Mutating a minibinder against a Thermosyntropha phosphoesterase

The target is a phosphoesterase from Thermosyntropha.

Target sequence: MEKDLKYKKIAVLGDTHHNTERLVSALKGQGVEYFLFTGDYYDDAVRLSRELKVGFTGVLGNCDLLSGQTGASLEECINIYGKKVYLLHGHQYRVKEGLNLLYYRALEVEADVVIFGHTHIPFCDRIDDVFFLNPGSPSKPRKGNKGTYMVIDGERERFNVRLFEL

Starting binder sequence: QPDLLVYEFTIDSDGDFSITFGKDADLASMRRFMEFYGRFFKSRRASERHRELERNLKEQLEAREAR

Predicted structure:
Amino acid sequence: MEKDLKYKKIAVLGDTHHNTERLVSALKGQGVEYFLFTGDYYDDAVRLSRELKVGFTGVLGNCDLLSGQTGASLEECINIYGKKVYLLHGHQYRVKEGLNLLYYRALEVEADVVIFGHTHIPFCDRIDDVFFLNPGSPSKPRKGNKGTYMVIDGERERFNVRLFEL
Amino acid sequence: QPDLLVYEFTIDSDGDFSITFGKDADLASMRRFMEFYGRFFKSRRASERHRELERNLKEQLEAREAR
């Protein structure tokens, strides 16, 4: 079942790995009304949602599964600003090795935009007609990099994504 | 202190897109983005659109380095 989100400013984050210390103030400073969560760890999203008093759509990551988390979906489809967004962690499609498998899945679900995590590397690009976004990790970026998150905003004809460093 | 905007990615209604570095993005953040972006495209065959985009981003970085 697809949700149709009408929020003006939506955060995208994940791979928080039990450390959300800087995210509450950052997201309040951005004025976000909702967020998407790519997994690892889903309980971080629940806590963020409570502290920010905003809703979220989140998925389970590989670390969530290893810890026995069963209370959320592995993938979600959401309509945002007229785009069909496919949200997942990405471990299912070996995204650390490339995006070919995930691309074919995106075609199966007819996604316009794929939002994934797992790599801890912020990413945005188009492969053929599908856009791929990864917010990176706010707390465990790759060595030598800063923590990151994204904010989505837009209108019916524009889908805009901003990458921020903490 | 606001978080640092590194880049903005926009998808228009026609499915075209653009990437622009944030006004106050520092050189280190811009270089890190270019390194990841360029490495990804070198491991995959890039289209003409991607080459144009990479050139545009490189020009933005070089212009900021000259400041």

Every structure and every change in binding described here comes from computation, not measurement.

Step 1. What does F9Y do in the binder's first strand?

Result: The mutant is predicted to bind more weakly. Tyrosine keeps the backbone hydrogen bond to target V161 and still touches target C124, but loses phenylalanine's packing against D125, F131 and L133. The added hydroxyl probably suits this largely nonpolar patch poorly, and F9 stays.

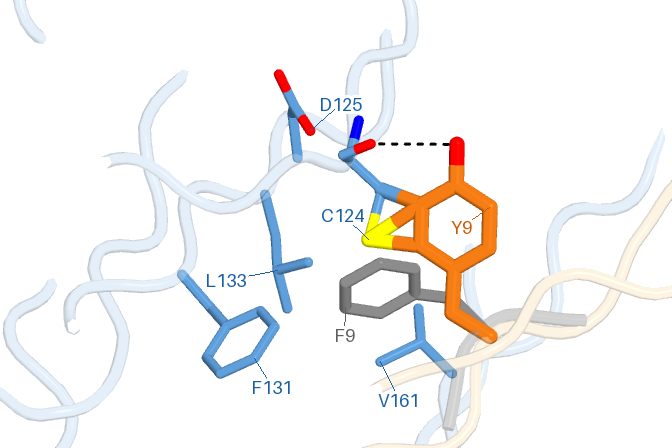
F9Y near target C124, F131 and L133, with the old side chain gray, the new one orange and target residues blue. Here and below, any dashes link polar atoms that lie close in one sampled model; the description keeps to bonds found in a majority of the models.

Step 2. What about D3P, in the loop before that strand?

Result: This is a better predicted binder and becomes the working design. Proline gives up a hydrogen bond to target Y149, but still rests against Y149 and F164 and also reaches target A26. Nonpolar contact may be worth more here than aspartate's polar bond.

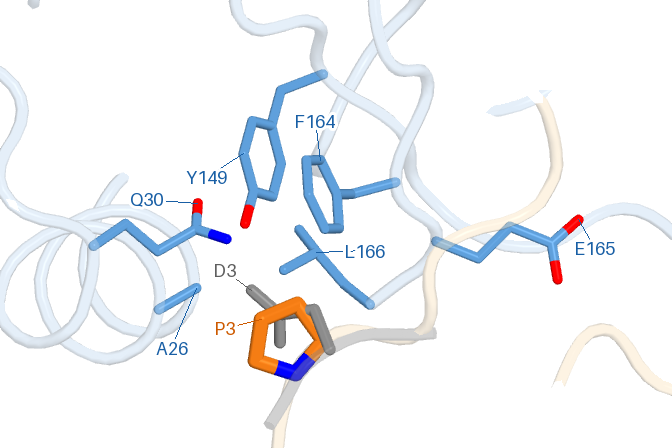
D3P beside target A26, Y149 and F164.

Step 3. How does Y37H fare, just after the binder's first helix?

Result: Predicted binding is about the same, so Y37 remains. Both side chains lie against target D125 and hydrogen bond to it, which may explain the tie.

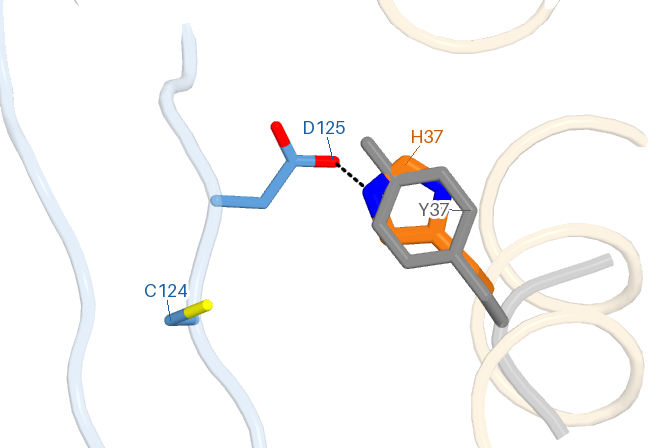
Y37H with target C124 and D125.

Step 4. What happens with Y7D and E8Q in the first strand?

Result: The pair comes out behind in the prediction and is dropped. Binder Y7 packs against target C124 and L163 and bonds to the L163 backbone, while binder E8 leans on target R162. Their replacements only graze the target. Losing the aromatic ring is a plausible cause, though neither mutation is tested alone.

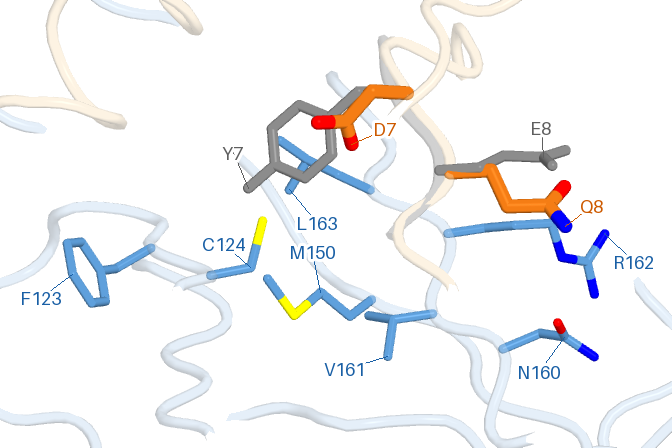
Y7D and E8Q near target C124, R162 and L163.

Step 5. How do P3F and the second-strand mutation F17I affect binding?

Result: Together they are predicted to impair it severely, and neither is kept. Binder P3 normally meets target A26, Y149 and F164, and binder F17 covers target R126 and F131. The mutant cannot be placed reliably on the target, so there are no new contacts to interpret.

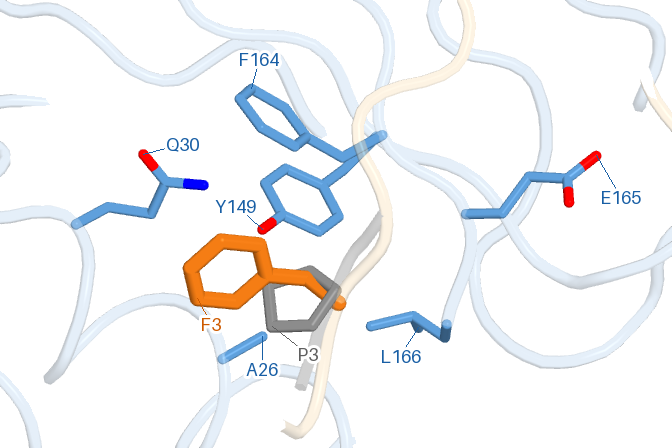
P3F with target A26, Y149 and F164.

Step 6. What comes of L4F in the first strand, with D26G and F41Y in loops?

Result: This is a far poorer predicted binder, and it is set aside. Binder position 4 keeps its backbone bond to target E165, and G26 removes a negative charge near that glutamate. Binder Y41 gains a hydrogen bond to target D125 but loses contact with F123. These modest shifts do not explain so large a drop.

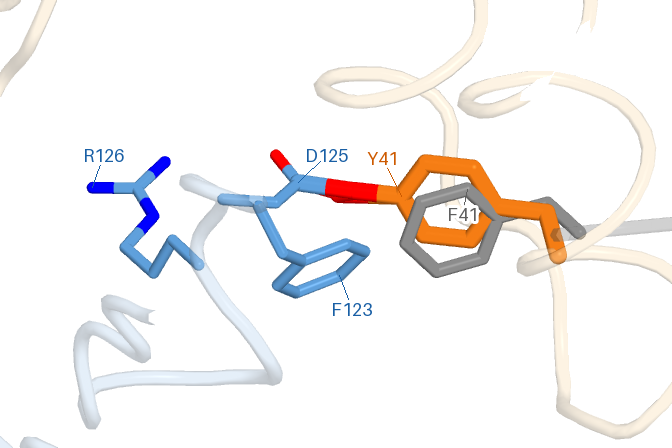
F41Y beside target F123, D125 and R126.

Step 7. What is the effect of the loop mutation R44L?

Result: It is predicted to impair binding, so R44 stays. Arginine only brushes target L99 and I127, whereas leucine settles against I127. The extra packing does not account for the loss; perhaps the positive charge is useful near the target's acidic residues.

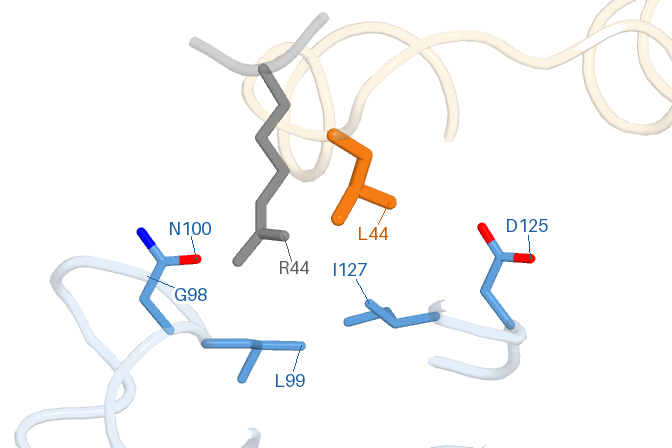
R44L near target L99, D125 and I127.

Step 8. How does the first strand respond to F9P?

Result: The mutant is predicted to bind far more weakly and is discarded. Phenylalanine sits against target C124, D125 and F131, but proline yields no dependable bound structure. It lacks a backbone NH and fits strands poorly, so it probably disrupts pairing with target V161.

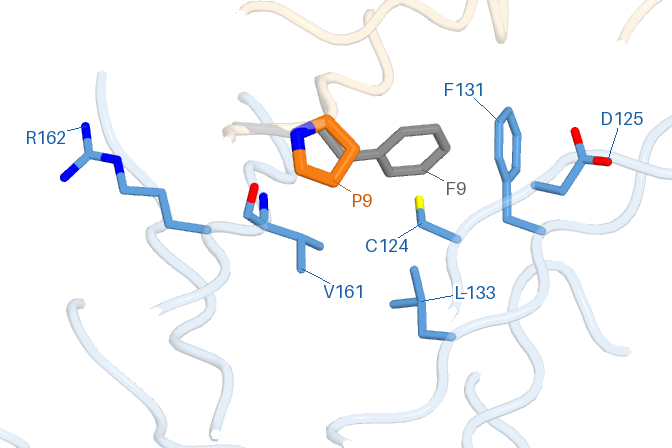
F9P with target C124, F131 and V161.

Step 9. What does L4V do at the start of that strand?

Result: The prediction is essentially level, and L4 stays. Either residue holds target E165 through a backbone hydrogen bond, which suggests little role for the side chain.

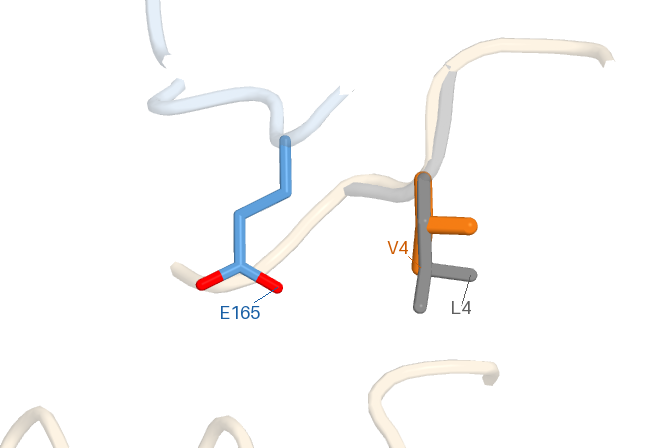
L4V beside target E165.

Step 10. Back at binder position 9, what about F9M?

Result: It is predicted to bind more tightly and joins the working design. Methionine preserves the backbone bond to target V161 and the packing on C124 and F131, while trading contact with D125 for contact with V161. Binder V6 also regains contact with target L163. A flexible, nonpolar chain seems to fit here better than either aromatic ring, without proline's cost to the backbone.

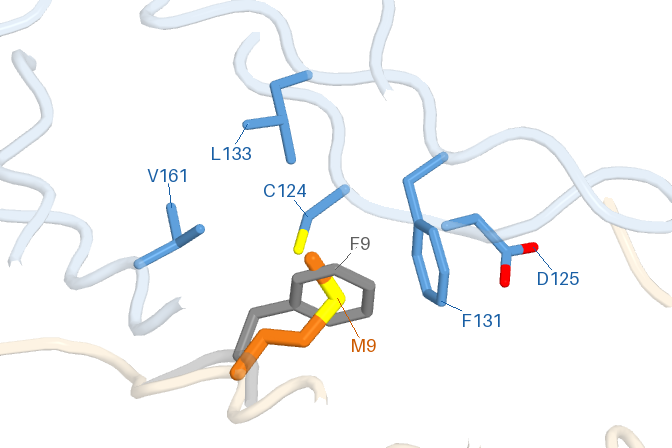
F9M among target C124, D125, F131 and V161.

Step 11. What happens when L4R is combined with F40Q in a loop and L53V in the second helix?

Result: The trio comes out ahead in the prediction, and all are carried forward. Binder R4 keeps the backbone bond to target E165 but brings a positive charge near target K146. Binder Q40 loses most of phenylalanine's contact with target F123 and I127, and position 53 has no lasting target contact before or after. The contacts leave the gain unexplained, and no single mutation can take the credit.

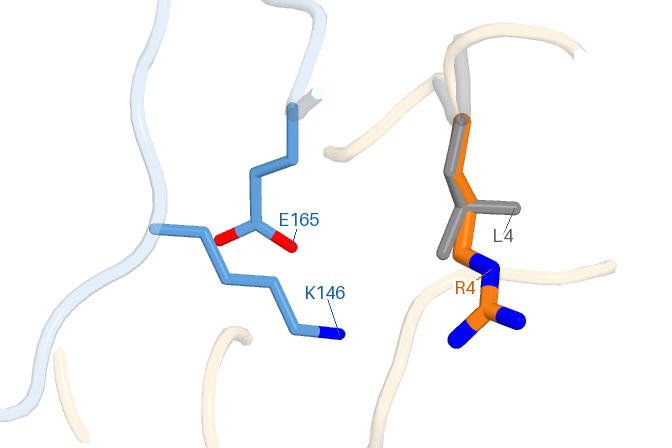
L4R with target K146 and E165.

Step 12. How does V6E fare in the first strand?

Result: It falls far behind in the prediction, so V6 is retained. Like valine, glutamate bonds to the backbone of target L163 and touches L163 and E165, but it puts a negative charge beside E165. Repulsion is a likely cause, even though binder R4 gains a salt bridge to that same target residue.

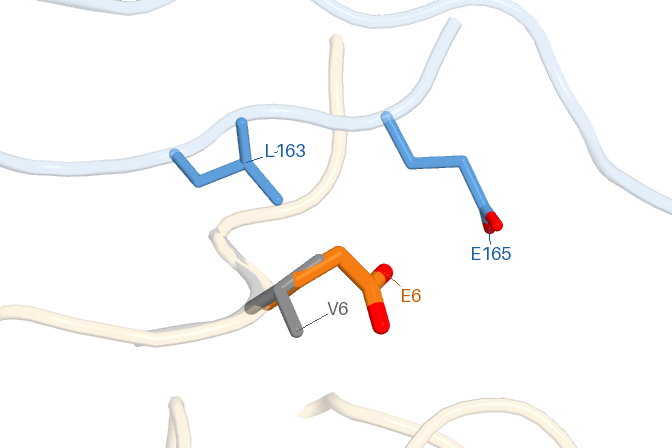
V6E beside target L163 and E165.

Step 13. What do F17L and the loop mutation R45H do together?

Result: They make a poorer predicted binder and are left out. Binder L17 still contacts target R126 and F131, and binder H45 meets target I127 where arginine only skimmed D128. Elsewhere, binder M9 loses contact with target F131, and binder Y37 its hydrogen bond to target D125. The smaller leucine may support its neighbors less well, but its effect is not isolated.

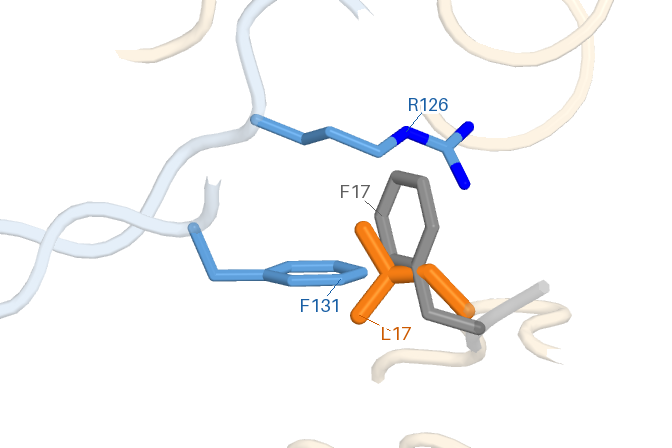
F17L with target R126 and F131.

Step 14. What about F36Y and Y37F, around the end of the first helix?

Result: The swap is predicted to improve binding, and both mutations enter the working design. Binder Y36 adds target I121 to the existing contact with F123. Binder F37 stays against target D125 without tyrosine's hydrogen bond, and the backbone of binder G38 now bonds to D125. Binder F33 also regains contact with target C124. The segment may sit more snugly, though either mutation could be responsible.

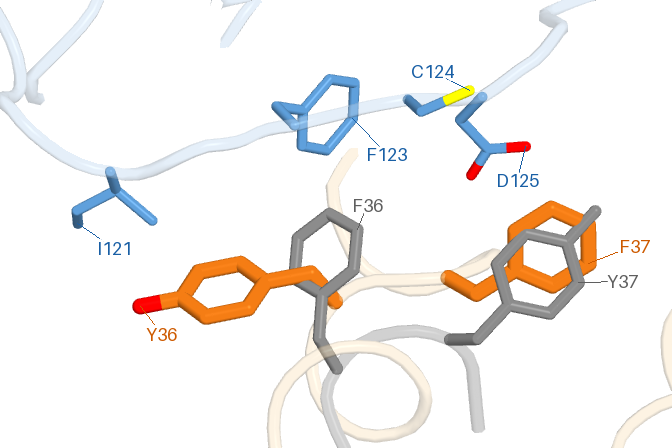
F36Y and Y37F near target I121, F123, C124 and D125.

Step 15. How does R4K compare with the working design?

Result: Predicted binding hardly moves, and R4 stays. Lysine reproduces both the backbone bond to target E165 and the positive charge near target K146.

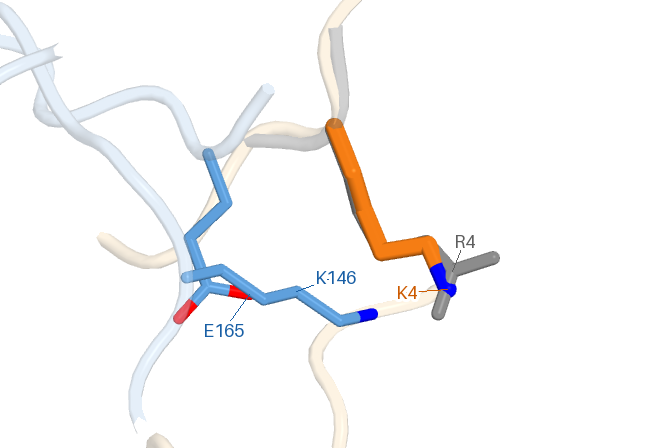
R4K beside target K146 and E165.

Step 16. What follows from G15N in the second strand and S43K in a loop?

Result: The pair comes out about even in the prediction and is not adopted. Binder N15 keeps glycine's backbone hydrogen bond to target R126, adds bonds to target K83 and the D129 backbone, and touches F131. Binder position 43 makes no consistent contact either way. The new polar bonds may only repay the cost of displacing water.

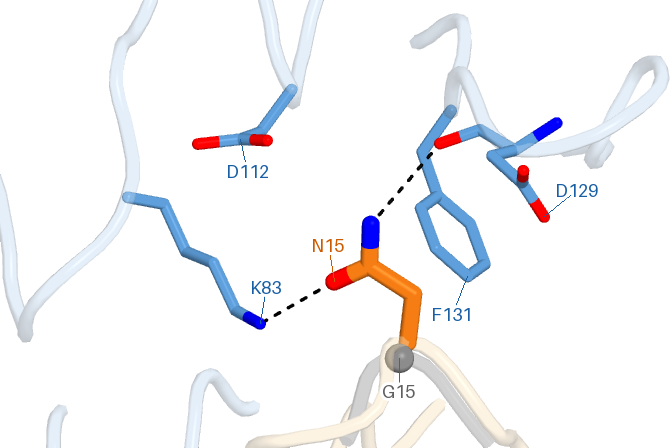
G15N with target K83, D129 and F131.

Step 17. How does G15N fare alongside D12R in the first strand and F41L in a loop?

Result: The mutant is predicted to bind about as well, leaving the working design unchanged. Binder N15 makes the same contacts as in the previous step. Binder R12 keeps a backbone bond to target K83 and now lies against the like-charged target R158, while binder L41 largely loses phenylalanine's contact with target I127. Gains and losses may cancel.

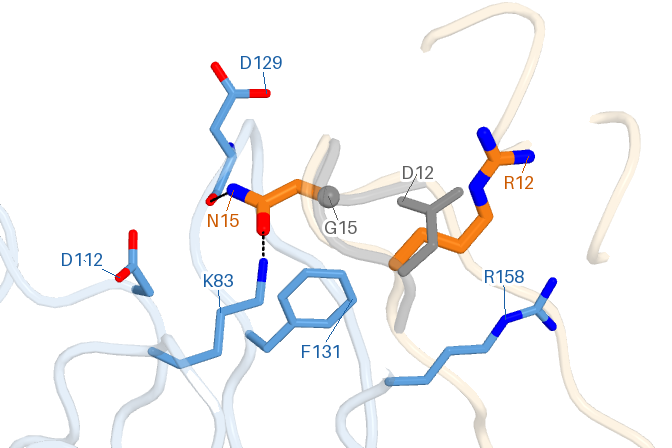
G15N and D12R near target K83, D129, F131 and R158.

The best design overall is the one from step 14, carrying D3P, L4R, F9M, F36Y, Y37F, F40Q and L53V. It is a far better predicted binder than the start, and its interface is modelled with confidence.

Final sequence: QPPRLVYEMTIDSDGDFSITFGKDADLASMRRFMEYFGRQFKSRRASERHREVERNLKEQLEAREAR

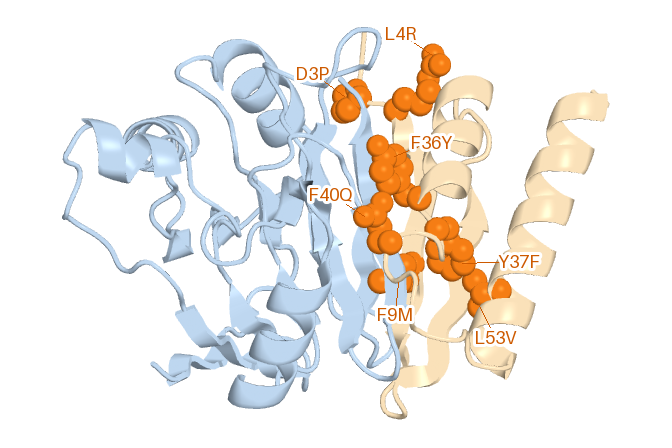
The final complex, with the target pale blue, the binder pale orange and side chains that differ from the start as orange spheres.

The predictions favor a binder whose first strand pairs with the target, with backbone bonds from binder positions 4, 6, 7, 9 and 11 to target E165, L163, V161 and F159. Along this stretch they favor proline at binder position 3, valine at 6 and flexible, nonpolar methionine at 9, while position 4 accepts several side chains. The rings of binder Y7 and F17 look worth keeping, although they are only changed alongside other mutations.

Beside the strand, the favored design sets aromatic Y36 and F37 against target I121, F123 and D125, and its R32 and R44 form salt bridges with target E165 and D128. On the binder, the predictions argue against proline or tyrosine at 9, a negative charge at 6 and leucine at 44. Extra hydrogen bonds from position 15 bring no clear predicted benefit in the combinations tried.